Q: The target is a DUF4160 domain-containing protein from Bacteroidota, and the binder is an antibody Fv, with its heavy chain (HC) and light chain (LC) each numbered sequentially.

Target: MPTLFILFGFKFMFYSNDHTPIHIHAVRGGVSAKFNVLPDVVLVENNGMKPAELKLVESIVEENKDIIIERWNTFFNGNK

Starting design: VH: QITLKESGPTLVKPTQTLTLTCTVSGFSLTDSEVHWIRQPPGKALEWLGVIYGLGDTGYNAAFMSRLTITKDNSKNQVVLTMNNMDPVDTATYYCARDSDDYVALGYWGQGTLVTVSS VL: DIQMTQSPSSLSASVGDRVTITCKASQDIDEQLAWYQQKPGKAPKLLIYDASKRHTGVPDRFSGSGYGTDFTFTISSLQPEDIATYFCQQFFSYVWTFGQGTKLEIK

The two are predicted to dock like this:
């Protein structure tokens, strides 16, 4: 499960699921969150992140939306 | 068992380009990030940069203008290239792997001393 | 960049002593701090992650605590094999930085 980058101690990563809307996971310590990236950045799962952490992580996903989409397409389409 | 090993020249002249190779075993470079760190003799460790599983890089701004990290997943190799070496760049150079479940450098190579001298 | 300042820069202690090393960050880093042990001529070895959690296989005598800017690393009962330099390291910012190290010797 590759990590795209690490910011503020959060790993931003893909899991090995090649279905469903493009999404990314943010993981730090014992907490995680999942965001759909298209058509909009939307929180879809939260496992223990506080509201301030979710806001920070969401802003990072939004700022890096284009590279996340590009890496998703390369990673999952390259497996086809 | 996870291992990392640095290889390359031990002596470089000022202005030359340093190329170091980190050869890894026991994990896939697609699944893990690899960092480069150096330690000048008797001084603190300095983080140089990282290459992530999907090929994105992060660099320390102090070195960014002359540092490139690349990799070849099929050869299990991560390559550090540092241009315009200076005697102050004399250090032991390490590659290290991040830990699986948390952010910390859990796996280190043995390091290689690079001396920059006329 | 976030500066990490360790205290003391060196110390001597006897086997069985409690040893404490501190690390101060120049800004708030939450708990995003690790401690490493480095023996002469060897690579660093991870001891503590997330300020207080022991890495796999690390003996119970090693511990860490702190949050924000002030962090403490403790060896509860010093052993002869604990002679090393100890470093803190933050991973909160984009650029990772290490403390200057604390050299620990046995009396």
């Amino acid at each position: 499960m590759p990590t795209l980058f690490i910011l503020f101690g959060f790993k931003f990563m893909f899991y090995s699921n090649d279905h469903t809307p493009i999404h990314i996971h943010a993981v730090r310590g014992g907490v995680s969150a999942k965001f759909n990236v298209l058509p909009d950045v939307v929180l879809v799962e939260n496992n223990g992140m506080k509201p301030a952490e979710l806001k920070l992580v969401e802003s990072i996903v939004e700022e890096n939306k284009d590279i996340i989409i590009e890496r998703w397409n390369t990673f999952f389409n390259g497996n086809k | 068992q996870i291992t990392l090993k640095e290889s390359g020249p031990t002596l470089v002249k000022p202005t030359q380009t340093l190329t170091l190779t980190c050869t890894v075993s026991g994990f896939s470079l697609t699944d893990s990030e690899v960092h480069w760190i150096r330690q000048p003799p008797g001084k603190a460790l300095e983080w140089l940069g990282v290459i992530y599983g999907l090929g994105d890089t992060g660099y320390n701004a102090a070195f960014m203008s002359r540092l490139t990290i690349t990799k070849d997943n099929s050869k299990n190799q991560v390559v550090l290239t540092m241009n315009n070496m200076d005697p102050v760049d004399t250090a032991t150079y390490y590659c290290a792997r991040d830990s699986d479940d948390y952010v910390a450098l859990g796996y280190w190579g043995q390091g290689t001393l690079v001396t920059v001298s006329s | 960049d976030i500066q990490m300042t360790q205290s003391p820069s060196s110390l001597s202690a006897s086997v069985g002593d409690r040893v404490t090393i501190t690390c101060k960050a120049s800004q708030d880093i939450d708990e995003q701090l690790a401690w490493y042990q480095q023996k002469p001529g060897k690579a660093p070895k991870l001891l503590i992650y997330d300020a207080s959690k022991r890495h796999t296989g690390v003996p119970d005598r090693f511990s860490g605590s702190g949050y924000g800017t002030d962090f403490t690393f403790t060896i509860s009962s010093l052993q002869p094999e604990d002679i090393a330099t100890y470093f803190c390291q933050q991973f909160f910012s984009y650029v990772w930085t290490f403390g200057q190290g604390t050299k620990l010797e046995i009396k």

How does the antibody sit?

A: Every structure and binding outcome here is a computed prediction, with no experimental measurement behind it. HC Tyr52 lies along target residues Thr3 to Ile6, while HC Leu54 nestles among target Pro2, Leu4, Phe14, Arg71 and Phe75. Salt bridges join HC Glu33 and Asp98 to target Lys11, HC Asp56 to target Arg71, and LC Asp30 and Glu31 to target Arg28.

Q: What does LC Asp30Glu do?

A: Predicted binding is weaker. The aspartate pairs with target Arg28, whereas the glutamate variant cannot be placed reliably. The charge is unchanged, so the extra length may be the problem.

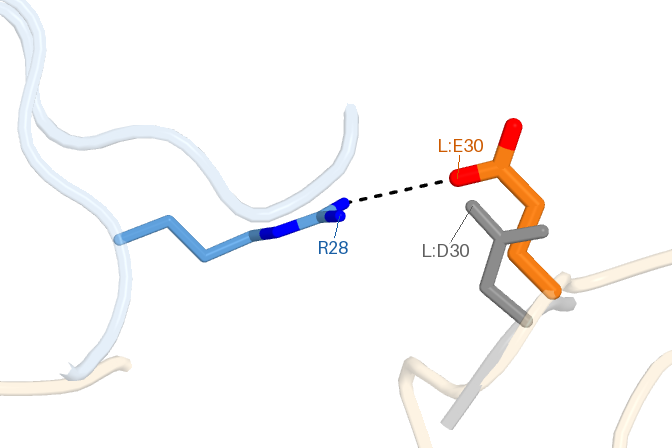
LC Asp30Glu beside target Arg28, with the old side chain gray, the new one orange and target residues blue. The close-ups each come from a single predicted structure, whose polar contacts are dashed; only those that persist from model to model count as bonds in the text.

Q: And LC Phe91Asp with LC Phe92Ile?

A: Computed binding goes down sharply. LC Phe91 grazes target Phe8 and Gly9, and LC Phe92 rests against that same Phe8, their backbones hydrogen bonded. The variant's position is uncertain. Losing two rings and adding a charge may suit this nonpolar loop poorly, but neither substitution can be singled out.

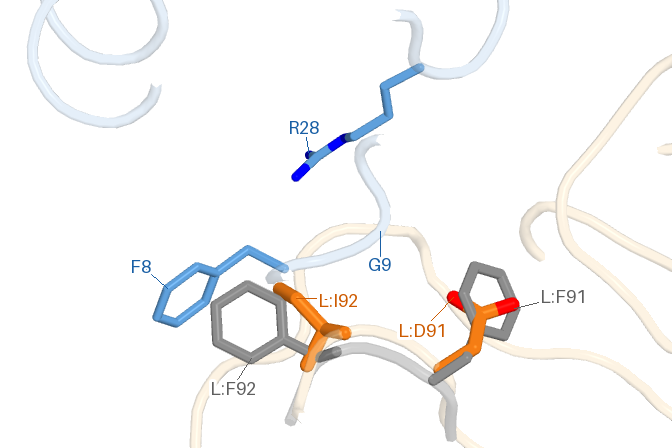
LC Phe91Asp and Phe92Ile overlaid on the parent pose, with target Phe8, Gly9 and Arg28.

Q: How does HC Val103Phe fare?

A: It is predicted to bind far worse. Valine fits against target Ile6 and Lys11, and no dependable arrangement emerges with phenylalanine. The ring is probably too bulky for the space.

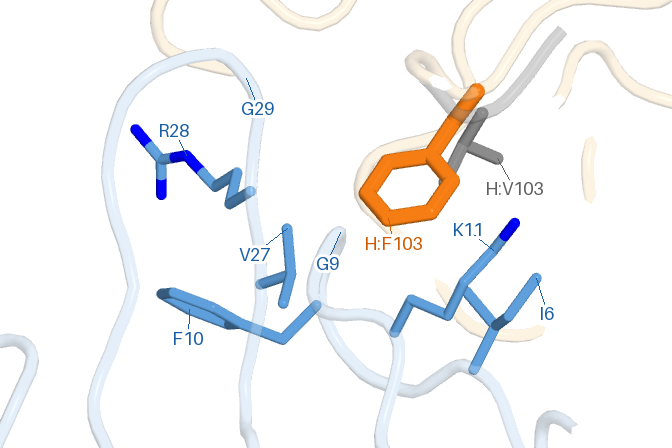
HC Val103Phe amid target residues including Ile6, Gly9 and Lys11.

Q: What about HC Tyr52Val?

A: The modelled interface deteriorates. Tyrosine covers target Thr3, Leu4, Phe5 and Ile6 and hydrogen bonds to the backbone of the last. Valine's contacts are unresolved, but it lacks the hydroxyl and is presumably too short to span this stretch.

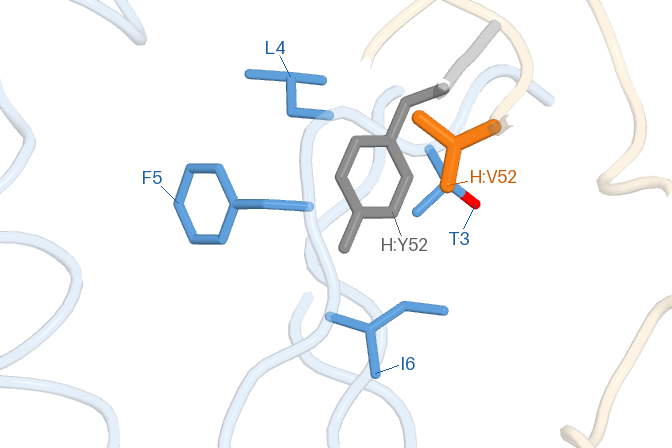
HC Tyr52Val alongside target Thr3, Leu4, Phe5 and Ile6.

Q: And HC Tyr52Glu?

A: This is predicted to be strongly deleterious, again without a trustworthy placement. Like valine, glutamate gives up the ring along the target strand, and it may pay further for bringing a charge near hydrophobic side chains.

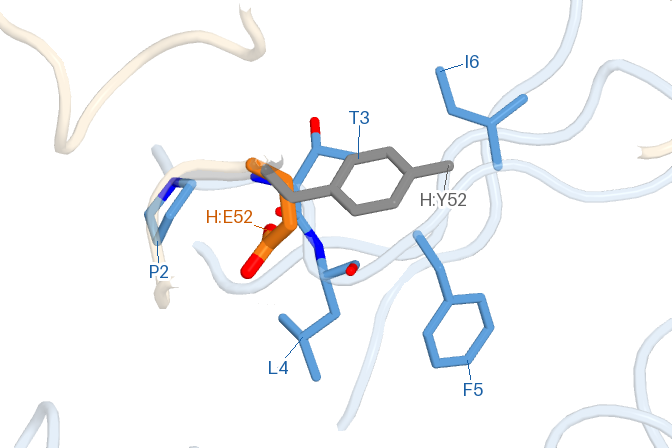
HC Tyr52Glu superimposed on the parent pose, with target Pro2 through Ile6.

Q: What happens with LC Tyr94Thr?

A: Predicted binding is stronger, and the substitution enters the parent sequence. Both the large aromatic and the small polar side chain only brush target Leu7, so the contacts do not explain the gain.

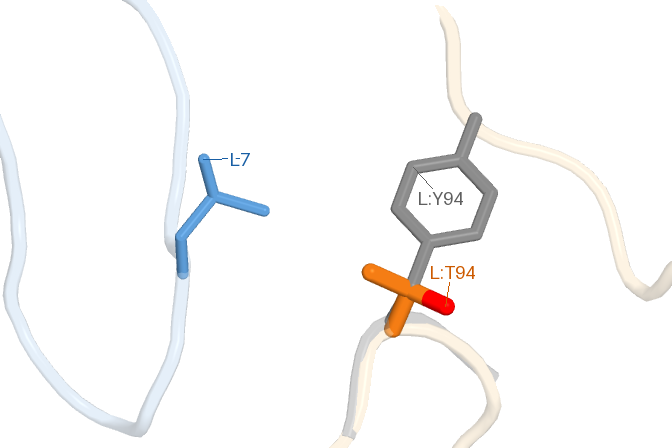
LC Tyr94Thr near target Leu7.

Q: On that parent sequence, what does HC Ser32Ala do?

A: It is predicted to be neutral and is not kept. Neither residue touches the target consistently, which fits the hydroxyl mattering little.

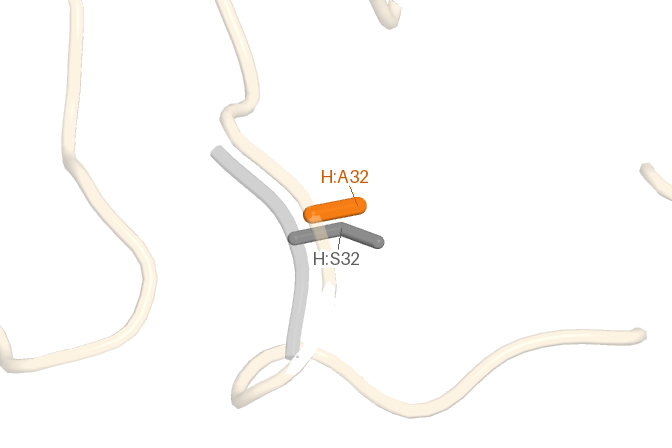
HC Ser32Ala, with no target residue near enough to draw.

Q: How about HC Asp98Asn plus HC Val103Glu?

A: The variant is predicted to bind much worse. In the current parent sequence, HC Asp98 only skims target Ile6 and Lys11, while HC Val103 presses against both and against target Gly9. The new residues cannot be located with confidence. Replacing a nonpolar contact with a charge could be costly, though the two effects are not separated.

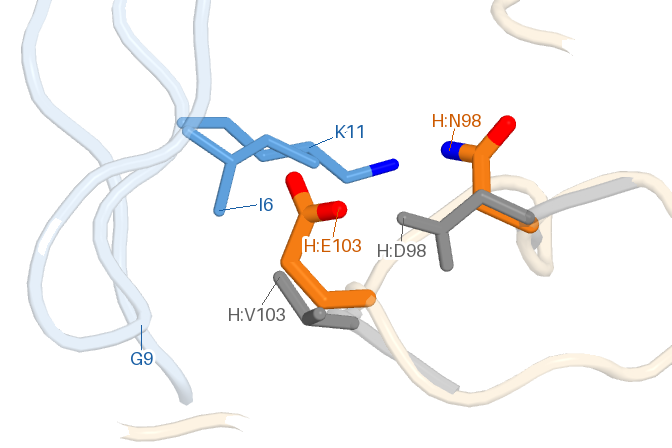
HC Asp98Asn and Val103Glu overlaid on the parent pose, with target Ile6, Gly9 and Lys11.

Q: What comes of HC Glu33Leu?

A: Computed binding goes down. Leucine preserves the packing against target Thr3 and Ile6 but cannot form the salt bridge to target Lys11. LC Glu31 regains a bridge to target Arg28 that the current parent sequence lacks, apparently without making up the loss.

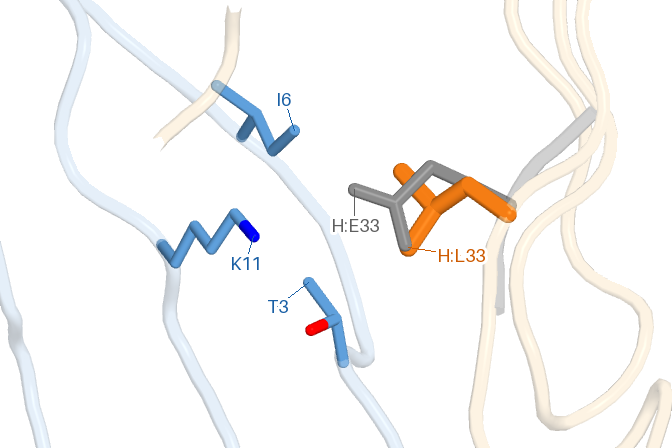
HC Glu33Leu with target Thr3, Ile6 and Lys11.

Q: And LC Phe91His?

A: The modelled interface deteriorates greatly. In the parent sequence, the phenylalanine now shares a backbone hydrogen bond with target Gly9. Histidine hardly reaches that residue, although LC Glu31 again pairs with target Arg28. The more hydrophobic ring may help hold the binder's backbone in position.

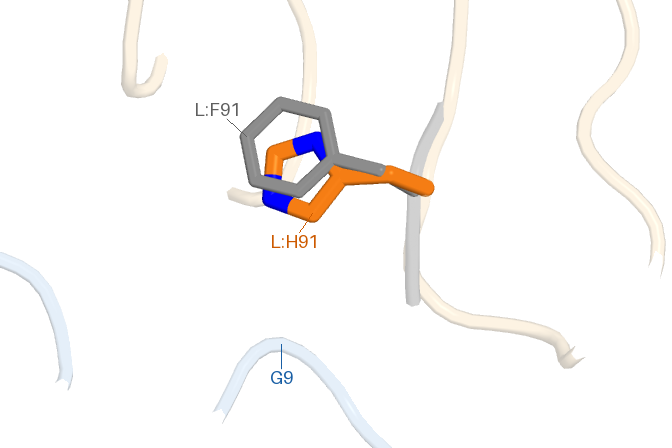
LC Phe91His next to target Gly9.

Q: What does LC Asp30Lys give?

A: Predicted binding is far weaker. The aspartate's salt bridge to target Arg28 disappears, and lysine finds no lasting contact, plausibly because like charges repel. LC Gln32 also leaves target Gly9, and LC Phe92 loses its backbone bond to target Phe8. New contacts from LC Glu31 to target Arg28 and LC Phe91 to target Gly9 do not compensate.

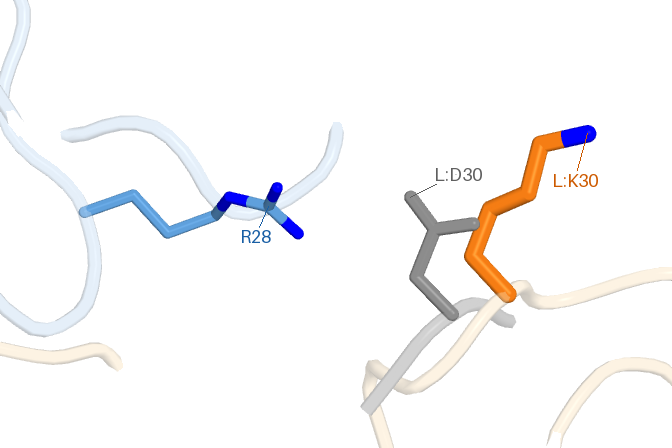
LC Asp30Lys with target Arg28.

Q: How does HC Leu54Tyr compare?

A: It is predicted to be deleterious. Tyrosine retains target Arg71 and Phe75 but loses leucine's contacts with target Pro2, Leu4 and Phe14, and HC Glu33 comes away from target Ile6. The ring seems too large to settle into this hydrophobic pocket.

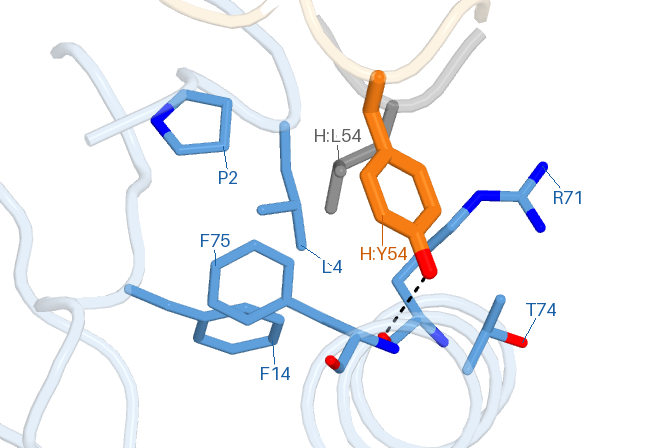
HC Leu54Tyr with target Pro2, Leu4, Phe14, Arg71, Thr74 and Phe75.

Q: What about LC Gln32Phe together with LC Phe92Leu?

A: Computed binding goes down steeply. LC residue 32 still lies against target Gly9 and Arg28, and LC residue 92 against target Phe8, but the latter pair's backbone hydrogen bond is gone. Target Arg28 also switches its salt bridge from LC Asp30 to LC Glu31. The altered polar contacts may account for the drop, with either substitution or both responsible.

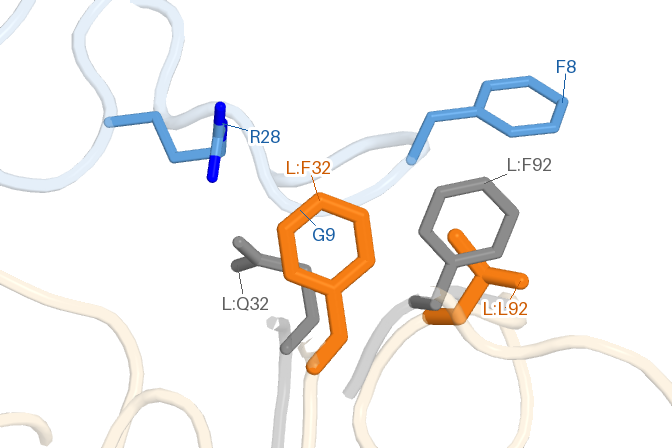
LC Gln32Phe and Phe92Leu with target Phe8, Gly9 and Arg28.

Q: And HC Leu54Ile?

A: The modelled interface improves, and this variant becomes the parent sequence. Isoleucine keeps all of leucine's partners and adds packing and a backbone hydrogen bond with target Thr3. HC Thr30 now meets target Phe75, although HC Tyr52 loses its hydrogen bond to target Ile6. Branching closer to the backbone may seat the loop better while still filling the pocket.

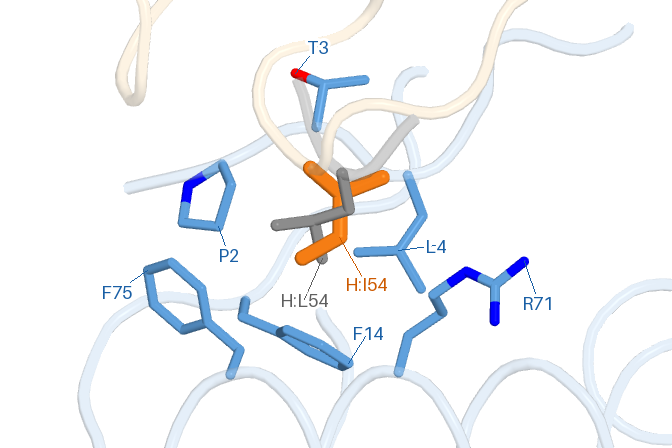
HC Leu54Ile with target Pro2, Thr3, Leu4, Phe14, Arg71 and Phe75.

Q: What do HC Ser32Ala and LC Ser93Gly do together?

A: The pair is predicted to be beneficial, and both are kept. Neither position has a persistent target contact before or after, though HC Thr30 gains one with target Pro2, so the effect looks indirect. The alanine was neutral in an earlier parent sequence, which hints at the flexible glycine, but no variant carries that substitution alone.

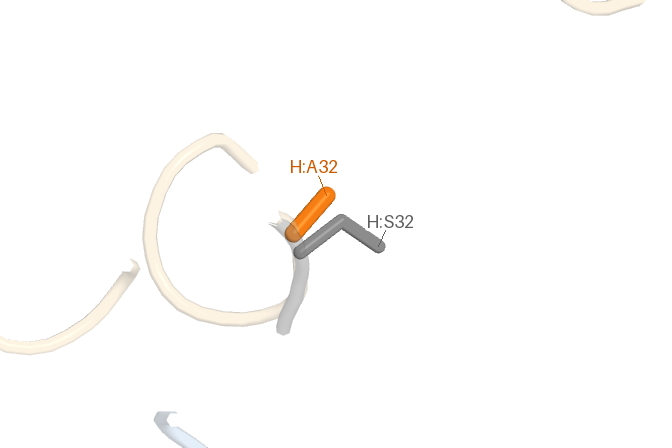
HC Ser32Ala, without any target residue in drawing range.

Q: Which design ranks best overall?

A: The one carrying HC Ser32Ala, HC Leu54Ile, LC Ser93Gly and LC Tyr94Thr. It is predicted to bind far better than the start, with a confidently modelled interface.

Its sequence: VH: QITLKESGPTLVKPTQTLTLTCTVSGFSLTDAEVHWIRQPPGKALEWLGVIYGIGDTGYNAAFMSRLTITKDNSKNQVVLTMNNMDPVDTATYYCARDSDDYVALGYWGQGTLVTVSS VL: DIQMTQSPSSLSASVGDRVTITCKASQDIDEQLAWYQQKPGKAPKLLIYDASKRHTGVPDRFSGSGYGTDFTFTISSLQPEDIATYFCQQFFGTVWTFGQGTKLEIK

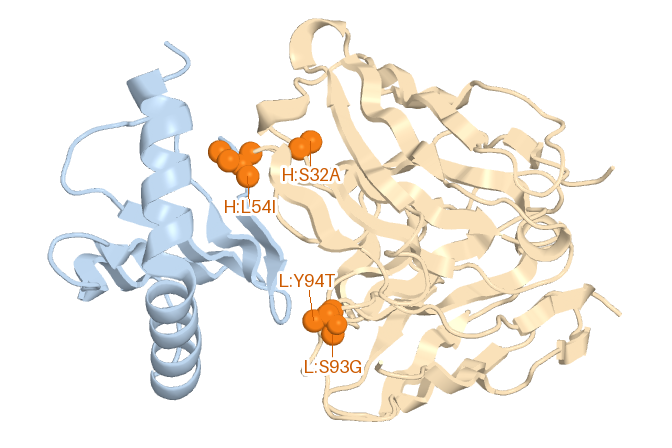
The whole final complex, with the target pale blue, the binder pale orange and side chains that differ from the start as orange spheres.

Q: What does this target want from a binder?

A: The predictions favor closely fitted nonpolar side chains: tyrosine at HC 52 along the target's first strand, isoleucine at HC 54 in the pocket around target Leu4 and Phe14, and a compact valine at HC 103. They also favor acids facing the target's basic residues, with HC Glu33 at target Lys11 and the short LC Asp30 at target Arg28. Around target Phe8 and Gly9, they support keeping LC Phe91 and, on the evidence of paired substitutions only, LC Gln32 and Phe92. At the margin, they prefer the smaller LC Thr94 and possibly LC Gly93.

The changes to avoid are aromatic bulk at HC 54 or 103, valine or glutamate at HC 52, polar replacements at LC 91, loss of the acid at HC 33, and a longer or positively charged side chain at LC 30.